The target is a PH domain-containing protein from an arthropod, and the binder is a nanobody, a single antibody domain that reads its target mainly through three loops, CDR1, CDR2 and CDR3. Every pose and ranking below is calculated, and none of it has been measured in a laboratory. Residues are numbered straight along each chain, not by an antibody scheme.

Target sequence: MAIEAMEGPLCKWTNVMKGWQYRWFVLDDNAGLLSYYTSKEKMIKGDRRGCVRLKGAVIGIDDEDDSTFTITVDGKMFHFQVECQLSLNS

Starting nanobody: QVQLQESGGGLVQAGGSLRLSCTVSGRTRRASTLGWFRQAAGKGREFVAAMMGNGAWIYHTDSVKGRFTISKDSAKNTMYLQMNSLKPEDTAVYYCAHRRLPLIRTREEKYDNWGQGTQVTVSS

Computed backbone of the complex, before any changes:
């Protein structure tokens, strides 16, 4: 029995108005659940922003944009980026 | 295709440190996975650590957490494994591996390309 969560940052597309948003992700491979939080601190507090169920999920990659990928599950497509552009004012 | 070559293995005393390098040639995506596995004599290949992209997502197996650090130098297309506080139990052939897909996996069959390995021996 392995009770481990793989975790780390990714950017997630939200919508045209907000664009890419930094999220801290936790993968529970046994439960097949990819949870995300607005920060690692929020993850420690258990304040989850959302999640993606991975059973039956299809991962999509793009040769033209090698930093992005998609996860398609239950007719929904989620967009992720291993790197993202942040506000220039920081 | 993607080709991997490990270096930096050797003999070190317990408590010592060693840094392994994995030079990656060929085209890799930033949304892909690079990792380290190890195989001790008479045992199966086991997961040590992995990363997505240039460090966007990093995971270390529990037995090395806090002692080993995976990293990458994108300019040199080289992945590293900094191994500190080495124990005799860390003695193994260390392999670097590449997975074409994002999301870190710990099972060796999920990885597509492998180096030939470098021996690390930790003496008492």
């Amino acid at each position: 029995m392995a009770i481990e969560a793989m975790e780390g940052p990714l950017c997630k597309w939200t919508n045209v108005m907000k664009g890419w948003q930094y999220r801290w992700f936790v993968l529970d491979d046994n439960a097949g659940l990819l949870s995300y939080y607005t920060s690692k601190e929020k993850m420690i507090k258990g304040d989850r922003r959302g999640c993606v169920r991975l059973k039956g999920a299809v991962i999509g990659i793009d040769d033209e944009d090698d930093s992005t990928f998609t996860i398609t599950v239950d007719g929904k497509m989620f967009h992720f980026q291993v790197e993202c552009q942040l506000s220039l004012n920081s | 295709q993607v080709q991997l070559q490990e270096s930096g293995g050797g003999l070190v005393q317990a408590g010592g440190s060693l840094r392994l390098s994995c030079t990656v040639s060929g085209r890799t995506r930033r949304a892909s996975t690079l990792g380290w596995f190890r195989q001790a004599a008479g045992k199966g290949r086991e997961f040590v650590a992995a990363m997505m992209g240039n460090g966007a997502w990093i995971y270390h197996t529990d037995s090395v957490k806090g002692r080993f650090t995976i990293s990458k130098d994108s300019a040199k297309n080289t992945m590293y494994l900094q191994m500190n506080s080495l124990k005799p139990e860390d003695t193994a052939v260390y392999y670097c591996a590449h997975r074409r897909l994002p999301l870190i996996r710990t099972r060796e069959e999920k990885y597509d390309n492998w180096g030939q390995g470098t021996q690390v021996t930790v003496s008492s």

The modelled nanobody sits over a nonpolar patch on the target's strands, bordered by acidic loops. In CDR1, binder Arg29 packs on target Ile61 and Asp66, while Arg30 forms salt bridges with target Asp66 and Glu83. In CDR2, Met52 covers target Leu10 and Phe69, Trp57 spreads over several residues from Met6 to Leu27, and Asn54 hydrogen-bonds to Glu83. In CDR3, Pro102 packs on target Ile59 and Phe69, Ile104 meets Met6, and Arg105 pairs with Asp29. This design is the first parent. Each candidate changes the current parent, and a candidate that ranks higher replaces it.

## Candidate 1: positions 29 and 53

Two mutations are made together: arginine 29 to methionine in CDR1 and glycine 53 to leucine in CDR2. Does the candidate outrank the parent?

Prediction: The pair is computed to be unfavorable, so the parent stays. Met29 still packs on target Ile61 and Asp66 and adds Asp63, but it brings no positive charge to these acids, which may be the cost. Leu53 finds no steady partner on the target. Elsewhere, Asn54 loses its hydrogen bond to target Glu83. The pair does not show which mutation matters more.

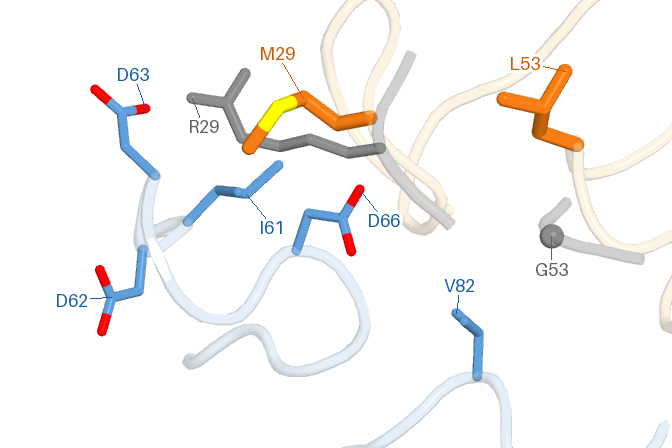
Close-up of arginine 29 to methionine and glycine 53 to leucine, with the old side chains gray, the new ones orange, and target Ile61, Asp62, Asp63, Asp66 and Val82 blue. The close-ups each come from a single predicted structure, whose polar contacts are dashed; the text follows the consensus of the predictions, so the two can differ.

## Candidate 2: positions 34 and 54

Leucine 34 becomes methionine in CDR1, and asparagine 54 becomes glycine in CDR2. What happens when a polar side chain is removed at 54?

Prediction: This candidate ranks higher and becomes the parent, carrying Met34 and Gly54 forward. The hydrogen bond to target Glu83 survives, now made by the binder's backbone at 54 instead of the asparagine side chain. Arg29 also gains a hydrogen bond to the backbone of target Asp65, and Ala56 now packs on Pro9. Glycine's small size may let the loop settle closer. Residue 34 has no steady target contact before or after, so its share is unknown.

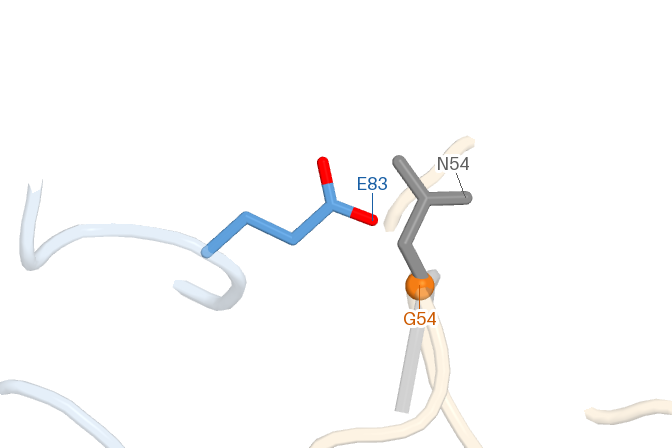
Close-up of asparagine 54 to glycine beside target Glu83.

## Candidate 3: positions 30 and 104

The mutations are arginine 30 to glutamine in CDR1 and isoleucine 104 to valine in CDR3. Can a neutral polar side chain stand in for arginine?

Prediction: The calculation disfavors the candidate, and the parent is kept. Gln30 holds the backbone hydrogen bonding with target Asp66 but loses the salt bridges to Asp66 and Glu83, along with the packing on Ser67 and Glu83. Val104 still packs on target Met6, as isoleucine did. The lost charge pairing is the likelier reason, even though Arg29 picks up a salt bridge with Asp66.

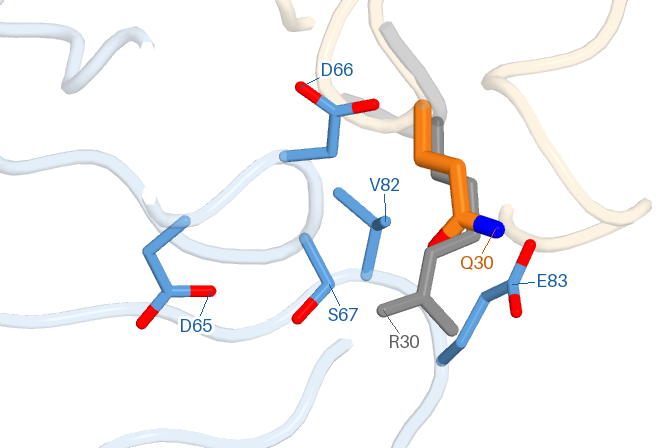
Close-up of arginine 30 to glutamine, with target Asp65, Asp66, Ser67, Val82 and Glu83.

## Candidate 4: positions 54 and 103

Here glycine 54 becomes proline in CDR2 and leucine 103 becomes serine in CDR3. Is a rigid residue at 54 an improvement on a flexible one?

Prediction: Together the mutations are predicted to be damaging, and the parent stands. Pro54 packs on target Val82 and Glu83, but the backbone hydrogen bond to Glu83 disappears. Leu103 had only light contact with target Ile59, Phe69 and Ile71, and Ser103 keeps just a trace of it at Ile59. A polar serine probably suits that nonpolar surface less well, though the two effects cannot be separated.

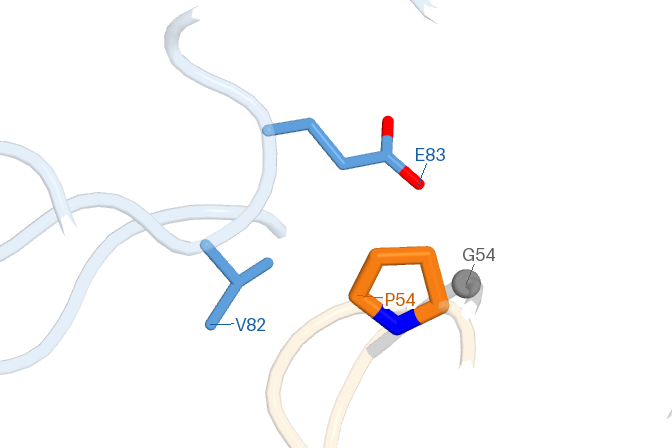
Close-up of glycine 54 to proline, with target Val82 and Glu83.

## Candidate 5: positions 29 and 30

Both CDR1 arginines change, arginine 29 to tyrosine and arginine 30 to tyrosine. Can aromatic rings with hydroxyl groups do the work of two positive charges?

Prediction: It ranks lower than the parent, which remains. Arg29 had hydrogen-bonded to the backbone of target Asp62, Asp65 and Thr68, whereas Tyr29 has one hydrogen bond, to Asp63. Tyr30 packs much as arginine did and hydrogen-bonds to Glu83, but the salt bridges to Asp66 and Glu83 are gone. Losing two positive charges beside acidic loops plausibly outweighs the new contacts.

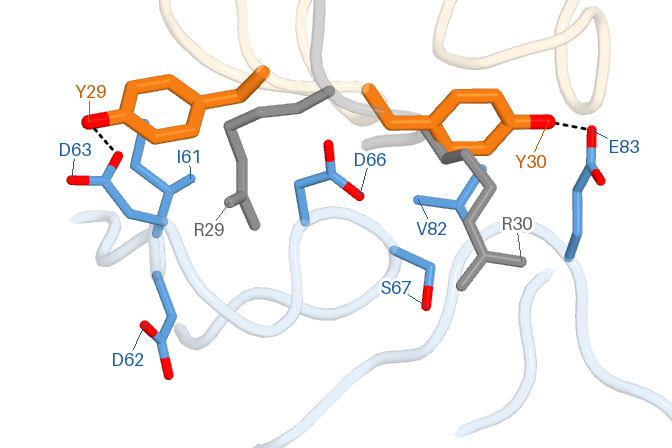
Close-up of arginine 29 to tyrosine and arginine 30 to tyrosine, with target Ile61, Asp62, Asp63, Asp66, Ser67, Val82 and Glu83.

## Candidate 6: positions 29 and 101

Arginine 29 is changed to glutamate in CDR1, and leucine 101 to isoleucine in CDR3. What does reversing the charge at 29 do?

Prediction: The candidate is predicted to be severely damaging, and the parent is unchanged. Glu29 still packs on target Asp66 but loses Ile61 and every hydrogen bond arginine made, and it now sits near Asp63, another negative charge. Repulsion between like charges is the probable reason. Ile101 does pack more firmly on target Ile59 than leucine did, without rescuing the design.

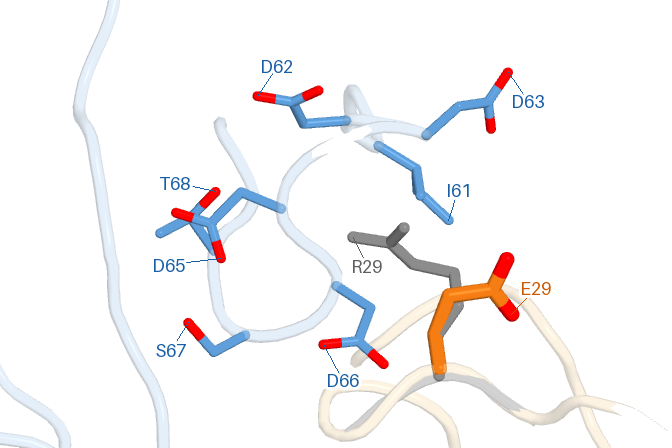
Close-up of arginine 29 to glutamate, with target Ile61, Asp62, Asp63, Asp65, Asp66, Ser67 and Thr68.

## Candidate 7: positions 30 and 59

The mutations are arginine 30 to leucine in CDR1 and tyrosine 59 to arginine in CDR2. One positive charge leaves and another arrives elsewhere. Is that an even trade?

Prediction: The trade is computed to be unfavorable, leaving the parent in place. Leu30 keeps the backbone pairing with target Asp66 and adds packing on Val82, but its salt bridges to Asp66 and Glu83 are lost. Arg59 gains packing on target Glu4 and a hydrogen bond to its backbone, while still touching Met6. Charge seems to count for more at 30 than at 59, although the pair does not prove it.

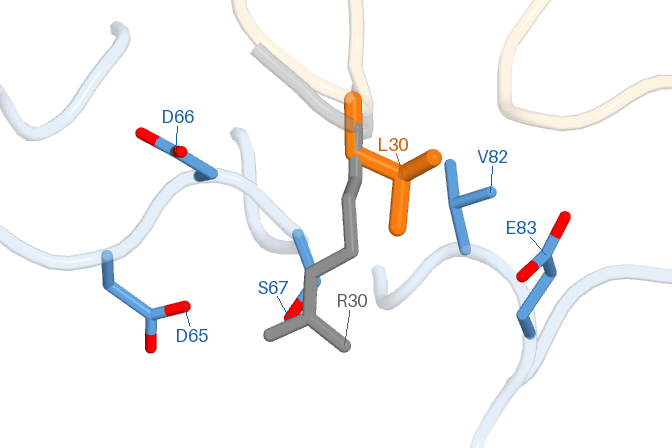
Close-up of arginine 30 to leucine, with target Asp65, Asp66, Ser67, Val82 and Glu83.

## Candidate 8: positions 102 and 104

Two nonpolar CDR3 residues change to other nonpolar residues, proline 102 to leucine and isoleucine 104 to valine. Does the loop accept the swap?

Prediction: This candidate ranks far lower, and the parent continues. In the parent, Pro102 packs on target Ile59 and Phe69, and Ile104 on Met6. The model cannot place the changed binder reliably, so its new contacts cannot be read. Since both new side chains are nonpolar, polarity is unlikely to be the problem, and the contacts do not say what is.

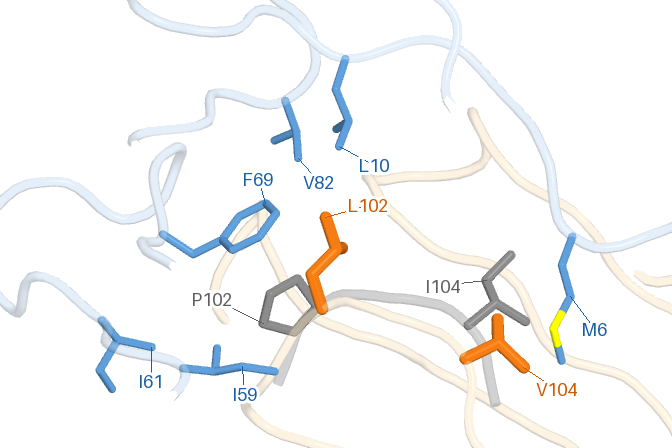
Close-up of proline 102 to leucine and isoleucine 104 to valine, with target Met6, Leu10, Ile59, Ile61, Phe69 and Val82.

## Candidate 9: positions 29 and 30

CDR1 now carries arginine 29 to tyrosine and arginine 30 to glycine. How much of the work at 30 can the backbone do alone?

Prediction: Not enough, it appears: the candidate is disfavored by the calculation and the parent holds. Gly30 keeps a backbone hydrogen bond to target Asp66 but has no side chain to pack on Ser67 or pair with Asp66 and Glu83. Tyr29 stays on target Ile61 and Asp66, with a hydrogen bond to the backbone of Thr68 only. As with two tyrosines, the loss of both charges is a reasonable explanation.

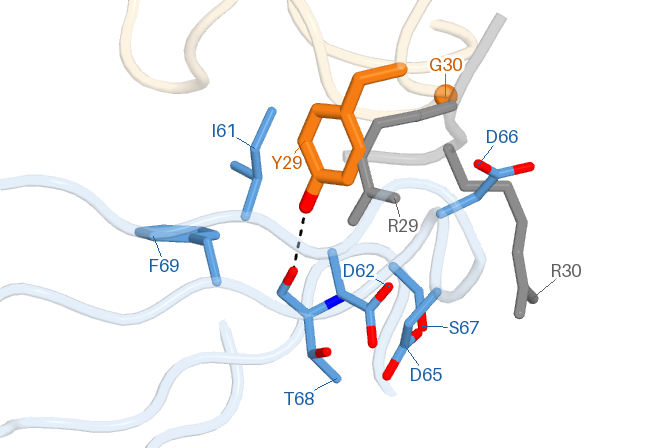
Close-up of arginine 29 to tyrosine and arginine 30 to glycine, with target Ile61, Asp62, Asp65, Asp66, Ser67, Thr68 and Phe69.

## Candidate 10: positions 29 and 101

Arginine 29 becomes lysine, keeping its charge, and leucine 101 becomes isoleucine. Is charge alone sufficient at 29?

Prediction: The candidate ranks lower, so the parent remains. Lys29 packs on target Ile61, Asp63 and Asp66 but hydrogen-bonds to the backbone of Asp62 alone, where arginine also reached Asp65 and Thr68. Fewer hydrogen bonds may explain the drop, though Ile101 could contribute, since Pro102 loses its packing on target Ile59. Candidate 6 had the same Ile101 with glutamate at 29 and fell much further, so at this position a positive charge is favored over a negative one.

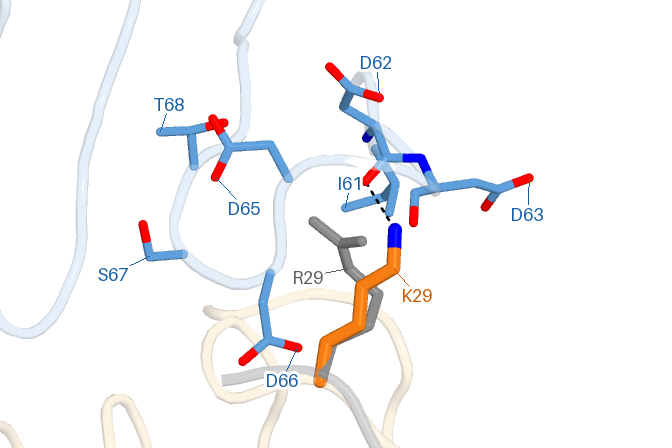
Close-up of arginine 29 to lysine, with target Ile61, Asp62, Asp63, Asp65, Asp66, Ser67 and Thr68.

## Candidate 11: positions 104 and 106

In CDR3, isoleucine 104 becomes valine and threonine 106 becomes aspartate. What does a new negative charge do here?

Prediction: The pair is predicted to be tolerated, ranking about level with the parent, which is retained. Val104 has only light contact with target Met6, and Asp106 lies near Asp29, a like charge. Against that, Leu101 packs on target Ile61, and Leu103 on Ile59 and Ile71. The added nonpolar packing may offset the losses. Because valine 104 is tolerated in this pair, leucine 102 becomes the likelier culprit in candidate 8.

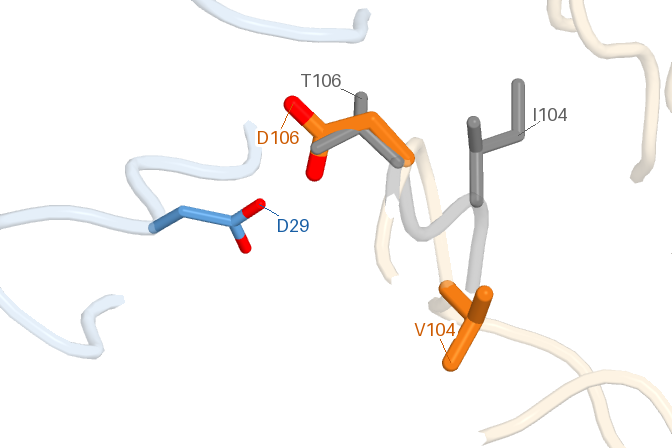
Close-up of isoleucine 104 to valine and threonine 106 to aspartate, with the old binder laid onto the new pose and target Asp29 shown.

## Candidate 12: positions 33 and 52

Threonine 33 changes to proline in CDR1, and methionine 52 to tryptophan in CDR2. Is there room for a large aromatic side chain at 52?

Prediction: There is, and the candidate is predicted to be advantageous. It becomes the parent, with Pro33 and Trp52 carried forward. In the previous parent, Met52 packed on target Leu10, while Trp52 covers Leu10, Phe69 and Val82. A broad aromatic surface plausibly suits this nonpolar patch. Arg100 and Pro102 also come to pack on target Ile61. Residue 33 has no steady target contact either way, so its part is unclear.

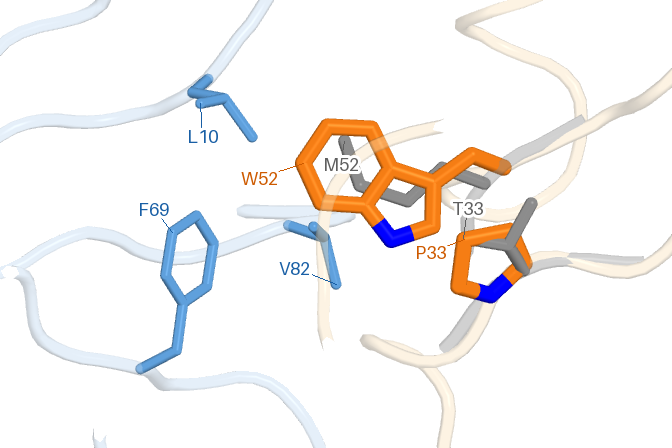
Close-up of methionine 52 to tryptophan and threonine 33 to proline, with target Leu10, Phe69 and Val82.

## Candidate 13: positions 30 and 105

Two arginines become lysines, arginine 30 to lysine in CDR1 and arginine 105 to lysine in CDR3. Does the kind of positive residue matter?

Prediction: Barely, in this pairing; the candidate ranks about the same, and the parent is kept. Lys30 retains the backbone pairing with target Asp66 and packs on Asp66 and Glu83, though the salt bridge to Asp66 is no longer seen. Lys105 keeps its salt bridge with target Asp29. Preserving positive charge at both sites probably accounts for the small effect.

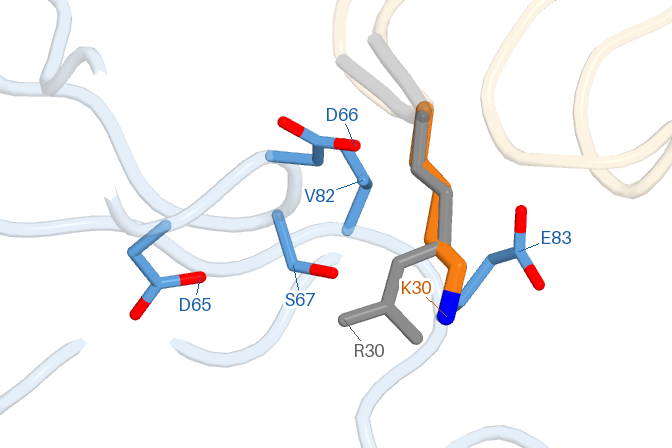
Close-up of arginine 30 to lysine, with target Asp65, Asp66, Ser67, Val82 and Glu83.

## Candidate 14: positions 53 and 59

Both mutations lie in CDR2: glycine 53 to proline and tyrosine 59 to valine. Can extra packing at 53 pay for a smaller residue at 59?

Prediction: The pair is computed to be unfavorable, and the parent stays. Pro53 packs on target Val82 and Glu83, which glycine only grazed. Val59 packs on target Glu4 and Met6 but cannot make tyrosine's hydrogen bond to the backbone of Glu4, a likely part of the loss. Arg30 also shifts, giving up its packing on target Ser67 and Glu83 while gaining a salt bridge with Glu83.

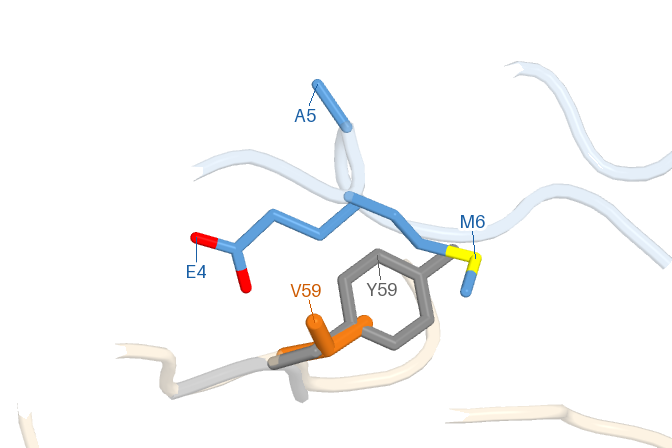
Close-up of tyrosine 59 to valine, with target Glu4, Ala5 and Met6.

## Candidate 15: positions 27 and 110

Arginine 27 becomes proline in CDR1, and lysine 110 becomes glutamate in CDR3. Two positive charges go and one negative charge arrives. Should an acidic target object?

Prediction: The candidate ranks higher and becomes the parent, with Pro27 and Glu110 carried forward. Arg27 had hydrogen-bonded to the backbone of target Asp63, and Pro27 has no steady contact; residue 110 has none before or after. Arg30 gains a backbone hydrogen bond to target Asp66, and Leu103 packs on Ile59, while Arg100 leaves Ile61. These modest shifts do not clearly explain the gain.

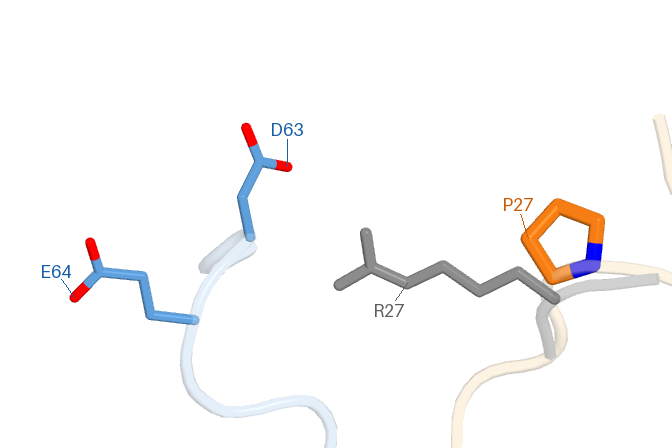
Close-up of arginine 27 to proline, with target Asp63 and Glu64.

## Candidate 16: positions 31 and 102

Alanine 31 is enlarged to phenylalanine in CDR1, and proline 102 becomes threonine in CDR3. Is there space at 31?

Prediction: The mutations are predicted to be severely damaging together, and the parent is retained. In the parent, Ala31 pairs with target Asp66 through the backbone and packs on Ser67 and Val82, and Pro102 packs on Ile59, Ile61 and Phe69. No reliable placement emerges for the changed binder. Phenylalanine's bulk and threonine's polarity are both plausible causes, and this pair cannot separate them.

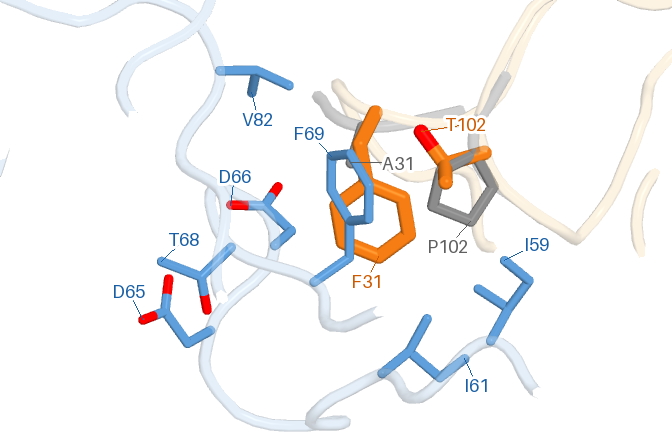
Close-up of alanine 31 to phenylalanine and proline 102 to threonine, with target Ile59, Ile61, Asp65, Asp66, Thr68, Phe69 and Val82.

## Candidate 17: positions 52 and 102

Tryptophan 52 becomes phenylalanine in CDR2, and proline 102 becomes glycine in CDR3. Which matters more, the smaller ring or the missing side chain?

Prediction: The candidate ranks far lower, and the parent survives. Phe52 packs on the same target residues as tryptophan, Leu10, Phe69 and Val82. Gly102 merely brushes Ile59 and Phe69 and loses Ile61. The missing nonpolar side chain at 102 is therefore the stronger suspect, though the smaller ring is not cleared. New hydrogen bonds from Arg29 and a salt bridge from Arg30 to target Asp65 do not prevent the fall.

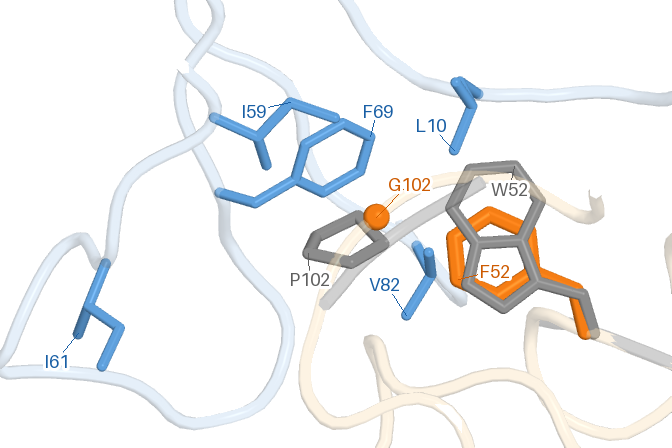
Close-up of tryptophan 52 to phenylalanine and proline 102 to glycine, with target Leu10, Ile59, Ile61, Phe69 and Val82.

## The best design

The overall best is the parent formed at candidate 15, which ranks far above the starting design. It carries Pro27, Pro33, Met34, Trp52, Gly54 and Glu110, and its pose is modelled with confidence.

Final nanobody: QVQLQESGGGLVQAGGSLRLSCTVSGPTRRASPMGWFRQAAGKGREFVAAMWGGGAWIYHTDSVKGRFTISKDSAKNTMYLQMNSLKPEDTAVYYCAHRRLPLIRTREEEYDNWGQGTQVTVSS

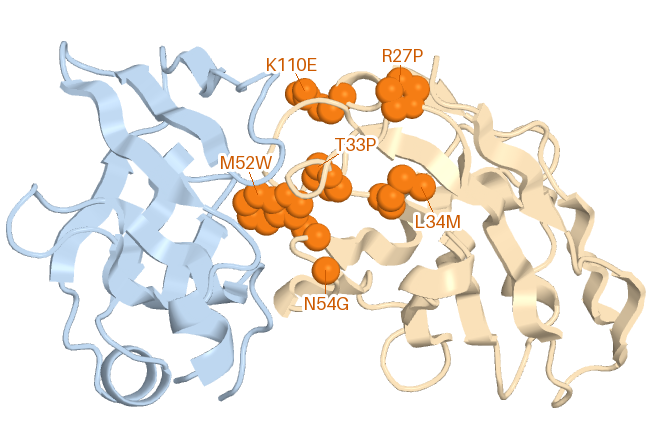
The whole final complex, with the target pale blue, the binder pale orange, and side chains that differ from the start as orange spheres.

## What this target wants from a binder

The predictions favor nonpolar packing at the center and positive charge facing the acidic loops. At the center, binder position 52 favors a broad aromatic side chain over target Leu10, Phe69 and Val82, although tryptophan arrived together with Pro33. Proline is favored at 102, against target Ile59, Ile61 and Phe69: leucine, threonine and glycine all rank far lower there, each alongside another mutation. Trp57 also packs broadly in the final pose but was never varied.

At the acidic edge, arginine is favored at 29. Methionine, tyrosine and lysine rank lower in their pairs, and glutamate is the one to avoid most. Position 30 favors a long, positive side chain: lysine is tolerated alongside Lys105, while glutamine, tyrosine, leucine and glycine sit in lower-ranking pairs. Position 105 also suits a positive residue, facing target Asp29. Positive charge is not needed everywhere, since the pair that removes Arg27 and Lys110 ranks higher.

In CDR2, glycine is favored at 54, where a backbone hydrogen bond can reach target Glu83, and proline there is best avoided. Leucine or proline at 53, and arginine or valine at 59, appear only in lower-ranking pairs, so keeping Gly53 and Tyr59 is the cautious choice. Small Ala31 is also worth keeping, though the evidence is a single pair. Because every candidate combines two mutations, these lessons are best treated as leads to test one position at a time.